Mutating a minibinder against a halobacterial output domain

The starting design is an 83-residue minibinder that lays one of its strands alongside a strand of the target and rests its loops against the target's helical surface. The target is a halobacterial output domain-containing protein from Natronomonas, possibly just one domain of it.

Target sequence: MPERDLITATDETNVVRAQYEWSSTDPSTAVIEAVSAVVEREPTKIEPLYSTIDPDALNAAIRSGSDAATTVSFPFAGRRVTVHGTGEIAVRSGTQNFE

Starting design: SAARRAAAFVEVEILALVRDPNGMAELTARLDGRRIRIYPLANSKFLEDAAPGRPIRIRRDGDRVTLENNGVQQTTRYRLIED

A model of the two together, with the target as the first chain:
């Protein structure tokens, strides 16, 4: 069973945050779990993560950051997802564009 | 008063790109007149069209850089390449 701390942020910032331990959970798995919770769909009902970012590459990059300084941010399932080497995943809910 | 501005992305030329079998990559570019080495990077759709001589967007933020390509941003530390 993956170990995680799910911290539901207030939606005042339009961002949902969850905390994971990368030693216990793959970042790719955490992205799917966090986004599944945000969009309220089963993981098997969401577009494959691979279509946006290679899960193995994501996992390797996040885990190789020697002091948790690495972040990766990408669109997935209609949300902007940011994965931090510190263990945090941020999922921006809503439809804001920053272009 | 002077406004504090976040660094903007600039376009730089990729000088070297080394992909490894673990799904990571190392990228060398010139930024602010100095060669820098950037690692680790996820070697995915983010870098599928990357090659030496091609442009990539970069933003420096202290001891880190953020690369942007194909809708993905990656932030990590960089190192200056000494002569």

On the binder's sixth strand, Gln73 and Thr75 form backbone hydrogen bonds with target Ser73 and Thr71, while Val72 and Gln74 lie against target Phe74 and Val72. In the binder's loops, Met24, Pro40, Ala42 and Ser44 cover target Asp54, Ala57, Ala60 and Ser64, and Arg77 forms a salt bridge with target Asp67.

All structures and effects on binding described here come from computation, not measurement. Each variant is compared with the parent sequence, meaning the best design up to that point.

The first variant combines A16D and A42S, and is expected to reduce affinity. Binder position 16 has no lasting contact with the target in either form. Ala42 rests on target Ala57, a contact the more polar serine loses. Binder Pro40 also leaves target Ser64, although Leu41 gains nonpolar contacts. The loop mutation is the likelier cause, but it is not tested alone.

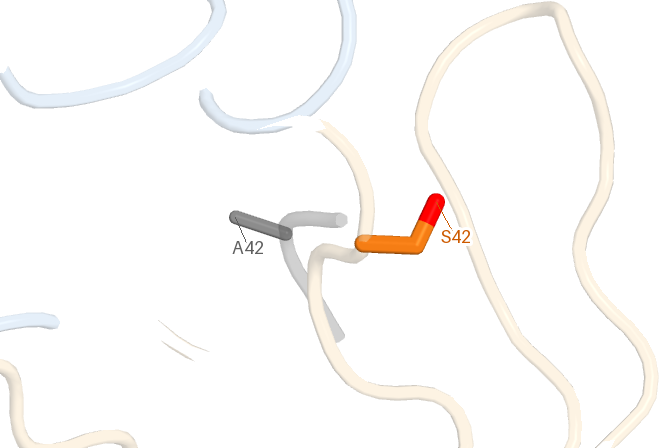
A42S, with the old binder laid onto the new pose, the old side chain gray and the new one orange; target residues, blue in close-ups, are too distant to appear here. These views use one predicted model apiece and draw its polar contacts as dashes; some don't hold up in repeat predictions, and the text doesn't count them.

With N22Q, S44I, R64E and Q73G, predicted binding is reduced. Binder Ile44 trades target Asp54 for Ile53 and Ala57, a reasonable nonpolar match, but Glu64 only grazes target Ala69, where arginine sat closely. Gly73 keeps the backbone bond to target Ser73, though glycine generally destabilizes strands. Either drawback could outweigh the new contacts.

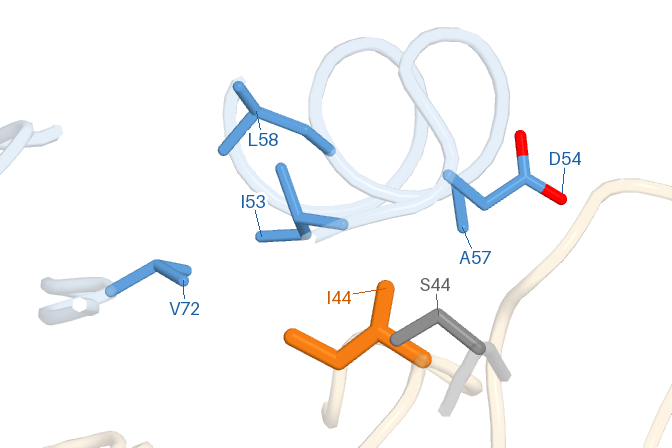
S44I beside target Ile53, Asp54, Ala57, Leu58 and Val72.

K45T on its own is expected to hurt. Binder Lys45 donates a hydrogen bond to the backbone of target Ser51, whereas threonine makes no consistent contact. The shorter side chain probably cannot span the gap.

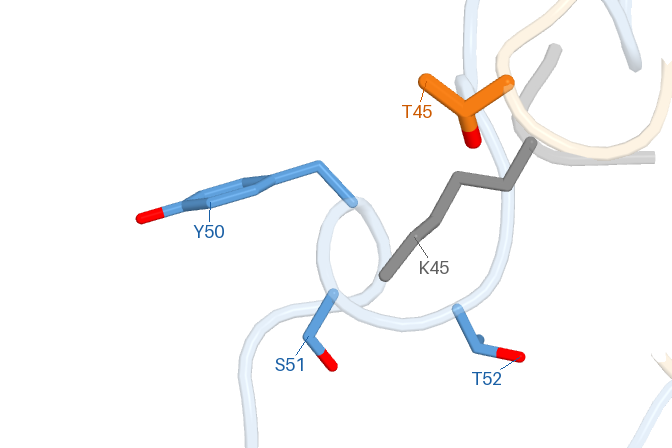
K45T with target Tyr50, Ser51 and Thr52.

A variant carrying L41P, N43F, V72P and Q74Y is far less likely to bind, by the model. In the parent sequence, binder Val72 and Gln74 meet target Phe74 and Val72; the variant cannot be placed reliably, so its contacts are unknown. Proline restricts the backbone and lacks an amide hydrogen, making a disrupted strand one plausible cause.

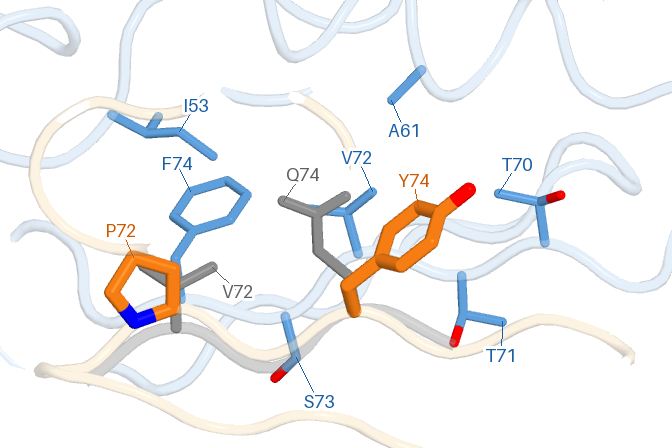
Q74Y and V72P near target Thr71, Val72, Ser73 and Phe74.

Pairing V72S with T75Y greatly reduces predicted binding. Again no trustworthy arrangement emerges. Serine removes the nonpolar side chain that faced target Phe74, and a bulky tyrosine replaces the threonine that hydrogen-bonded to target Thr71. Either could unsettle the paired strands.

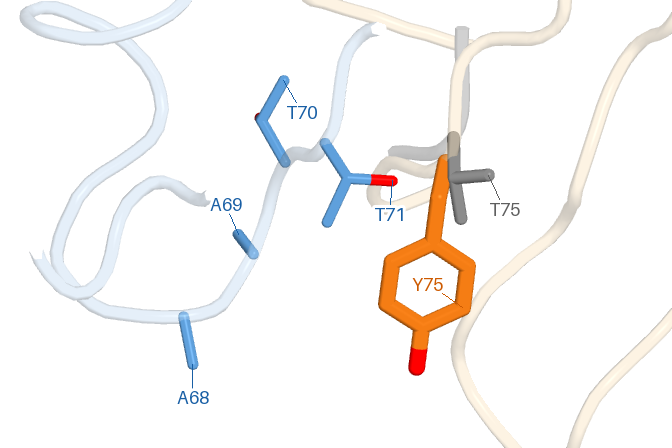
T75Y with target Ala68, Ala69, Thr70 and Thr71.

V72I on its own is expected to enhance affinity. Both side chains lie against target Phe74, so the partner is unchanged. Isoleucine keeps the branched shape that suits a strand and adds a carbon, which may fill the space beside the aromatic ring more fully. V72I enters the parent sequence.

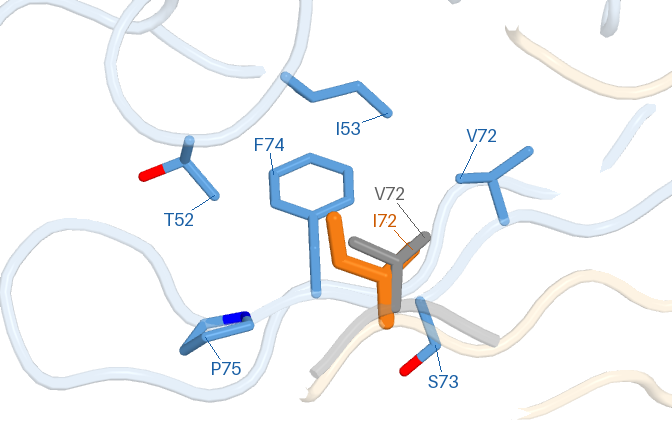
V72I among target Thr52, Ile53, Val72, Ser73, Phe74 and Pro75.

Together, K45R, G71E, I72V and Q73Y are expected to hurt. Binder Arg45 settles against target Thr52, Glu71 reaches target Pro75, and Tyr73 spreads over target Ser73, Arg80, Asn97 and Phe98. However, the restored valine only brushes target Phe74, and binder Met24 and Pro40 lose contacts with the helix. Added contacts need not mean a better design, especially when a favorable mutation is undone alongside them.

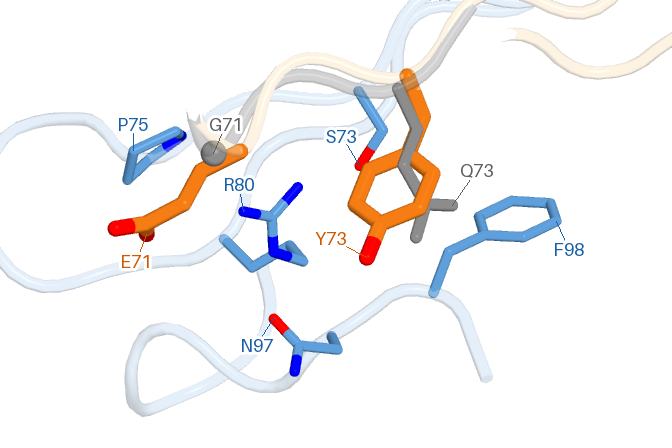
Q73Y and G71E with target Ser73, Pro75, Arg80, Asn97 and Phe98.

G23E with S44N makes the design less likely to bind, by the model. Before and after, binder position 23 skims target Ala57 and position 44 rests on target Asp54. The contacts do not explain the decline.

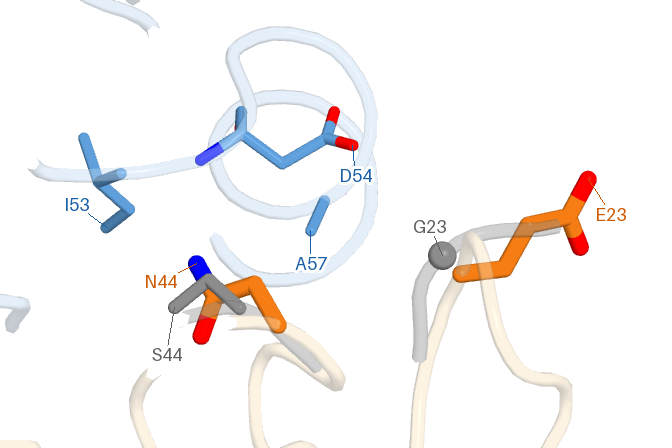
S44N and G23E near target Ile53, Asp54 and Ala57.

The combination of G71S and T75F is expected to reduce affinity sharply. In the parent sequence, the backbones of binder Gly71 and Thr75 bond to target Arg80 and Thr71, but the variant has no dependable placement. As with T75Y, an aromatic ring may fit poorly at position 75, though both came with another mutation.

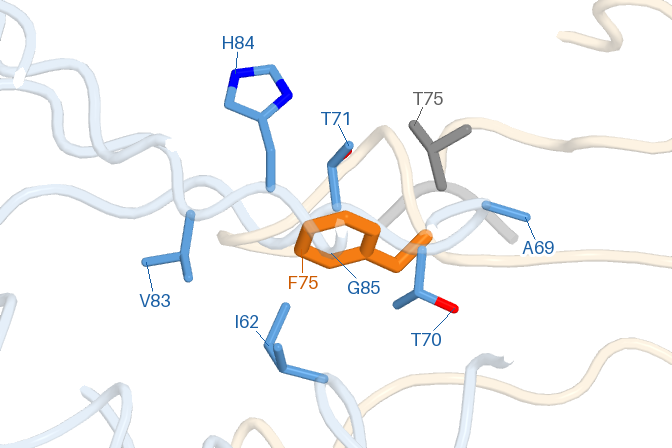
T75F, with the variant laid onto the earlier design's pose, near target Ile62, Ala69, Thr70, Thr71 and His84.

With Q73E and R77D, predicted binding is improved. Binder Glu73 keeps the backbone bond to target Ser73, while Asp77 largely gives up arginine's contact with target Ala69. The clearer change is elsewhere: binder Leu41 settles onto target Ile53, Ala57 and Ala61 as Met24 and Pro40 leave target Ser64. Covering this nonpolar patch may contribute, although a similar shift did not rescue the first variant. Both mutations are carried forward.

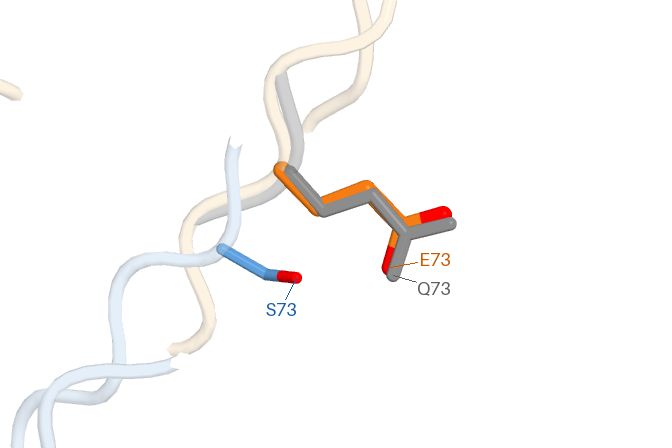
Q73E beside target Ser73.

Introducing L41V, N43K, I72V and D77E is expected to hurt badly. Binder Val41 loses the nonpolar patch that leucine reached, and Val72, though still against target Phe74, reverses the earlier gain. Lys43 stays in contact with target Asp54, while Glu77 brings a negative charge close to target Asp67. Poorer packing and charge repulsion probably add up.

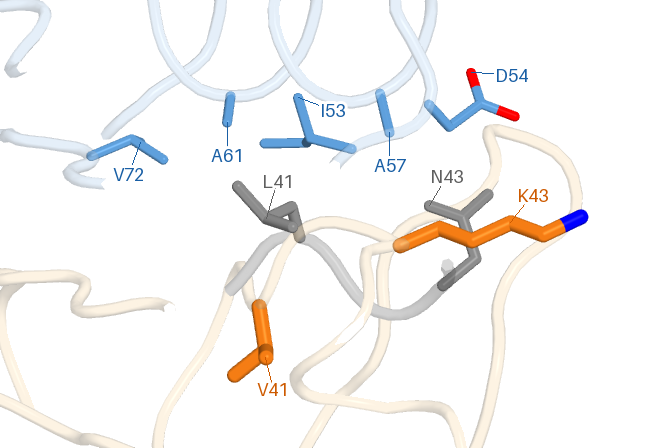
N43K and L41V with target Ile53, Asp54, Ala57, Ala61 and Val72.

The single mutation R79E reduces predicted binding. Neither side chain holds a contact with the target. Elsewhere, binder Leu41 loses target Ile53 and Arg64 gains a hydrogen bond to the backbone of target Ala68, so the effect may be indirect.

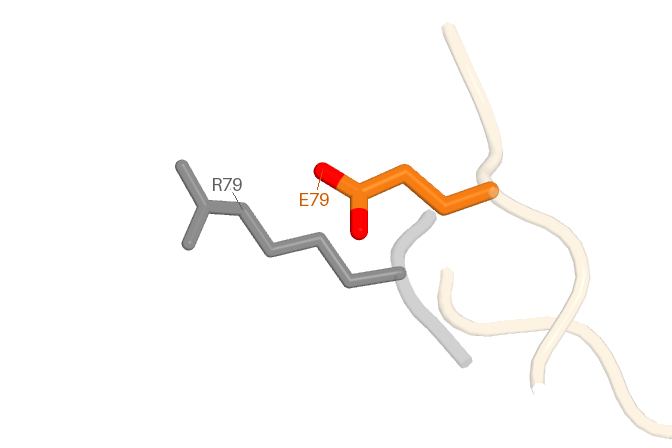
R79E, with no target residue near enough to draw.

A variant carrying G23K, N43D, T76V and D77R is more likely to bind, by the model. Binder Asn43 hydrogen-bonded to target Asp54; Asp43 bonds to that residue's backbone and lies against target Ile53. A carboxylate is a good acceptor for a backbone amide, which may explain why it is tolerated near another acid. Binder Arg77 meets target Asp67, a complementary charge, and Ile72 shifts from target Phe74 to Ile53. Lys23 has no stable contact, and Val76 gives up a hydrogen bond to target Thr70. No one mutation can take the credit, and all four join the parent sequence.

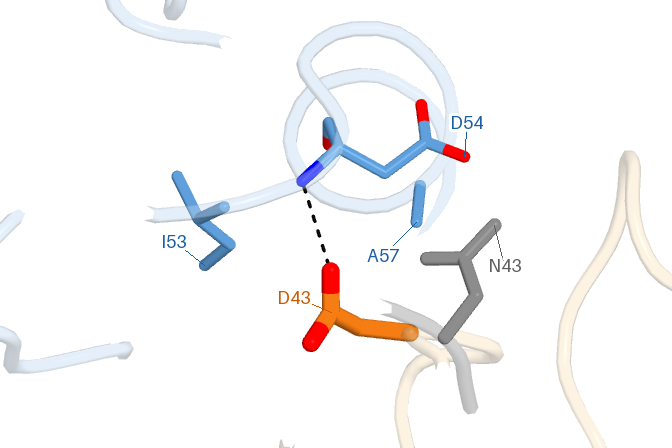
N43D beside target Ile53, Asp54 and Ala57.

L15E plus A42G is expected to reduce affinity greatly. Binder position 15 stays off the interface, and position 42 touches the target only lightly in either form, so the contacts say little. A charge in the first strand might disturb the binder's fold, or glycine might loosen the loop between Leu41 and Asp43.

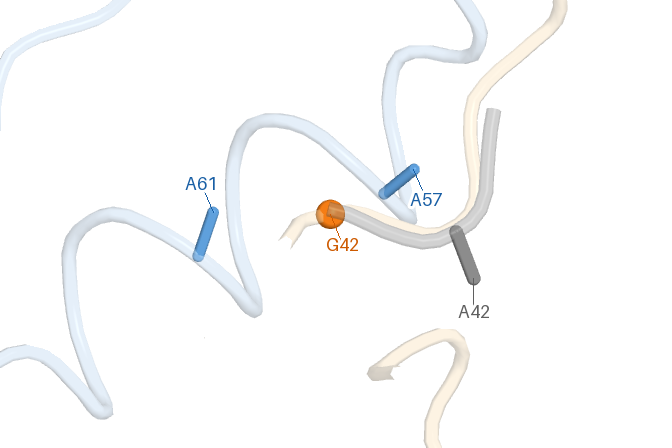
A42G with target Ala57 and Ala61.

After L41F, D43E, G71V and I72L, predicted binding is much reduced. The complex is too uncertain to read new contacts from. In the parent sequence, binder Leu41, Asp43 and Ile72 all converge on target Ile53. Their replacements keep the same broad chemistry, suggesting that shape matters here, although losing the flexible Gly71 could also be responsible.

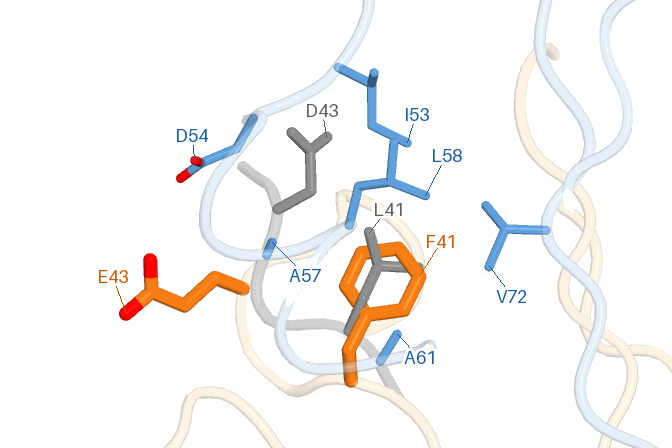
L41F and D43E among target Ile53, Asp54, Ala57, Leu58, Ala61 and Val72.

A42S and E73K leave the design far less likely to bind, by the model. Binder Ala42 was only just in reach of target Ala57, and Glu73 was paired with target Ser73; the variant finds no convincing position. Lysine might be repelled by target Arg80, but A42S also appeared in an earlier unfavorable variant, so the cause stays open.

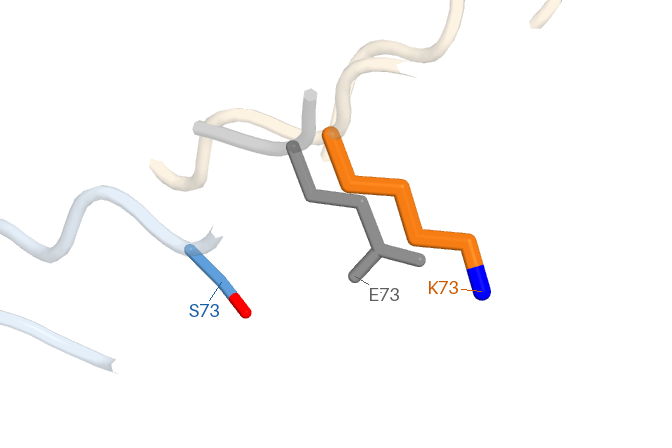
E73K beside target Ser73, with the variant laid onto the earlier design's pose.

Combining D43K with G71K is expected to hurt considerably. Binder Lys43 forms a salt bridge with target Asp54, at the cost of aspartate's backbone hydrogen bond and its contact with target Ile53. Lys71 keeps the bond to target Arg80 and reaches target Pro75 and Glu99, but binder Gln74 comes away from target Val72. The new charge pair apparently cannot make up for the close fit that is lost.

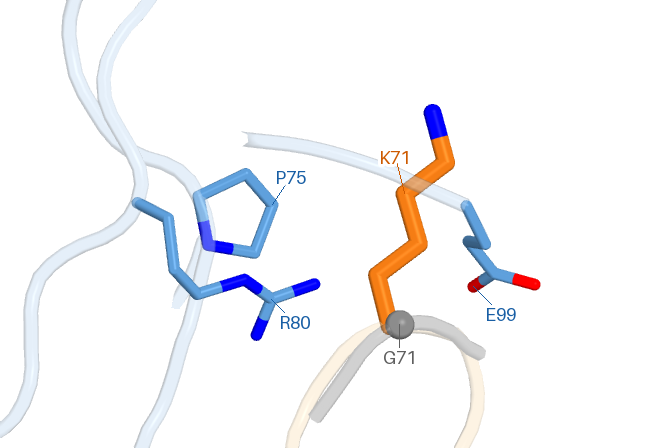
G71K with target Pro75, Arg80 and Glu99.

The best design overall carries G23K, N43D, V72I, Q73E and T76V, with position 77 back to its original arginine. Its predicted binding is greatly improved over the start, and its interface is modelled with confidence.

Final design: SAARRAAAFVEVEILALVRDPNKMAELTARLDGRRIRIYPLADSKFLEDAAPGRPIRIRRDGDRVTLENNGIEQTVRYRLIED

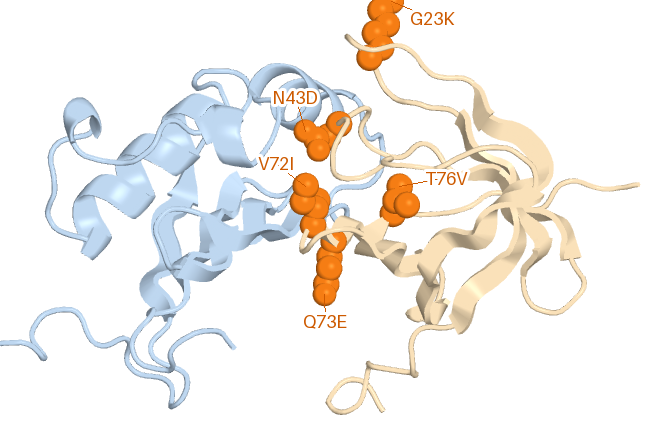
The whole final complex, with the target pale blue, the binder pale orange and the side chains that differ from the start as orange spheres.

The predictions favor a binder that pairs its strand with target Thr71 and Ser73 and covers the nonpolar surface around target Ile53 and Ala57. Along that strand, the clearest preference is isoleucine over valine at binder position 72. The favored context has Gly71 bonding to target Arg80, Glu73 and Thr75 supplying the backbone pairing, and Gln74 against target Val72.

In the binder's loops, the predictions favor nonpolar Met24 and Leu41 on the helix, a short acceptor, Asp43, at the backbone of target Asp54, and a long donor, Lys45, reaching the backbone of target Ser51. Arg77 suits target Asp67, though aspartate also appeared there in an improved variant.

On their own, K45T and R79E are disfavored. Evidence from combined mutations, which is less certain, argues against proline, glycine or aromatic residues in the pairing strand, resizing Leu41, replacing Ala42 or Gly71, and placing lysine at binder position 43 or 73.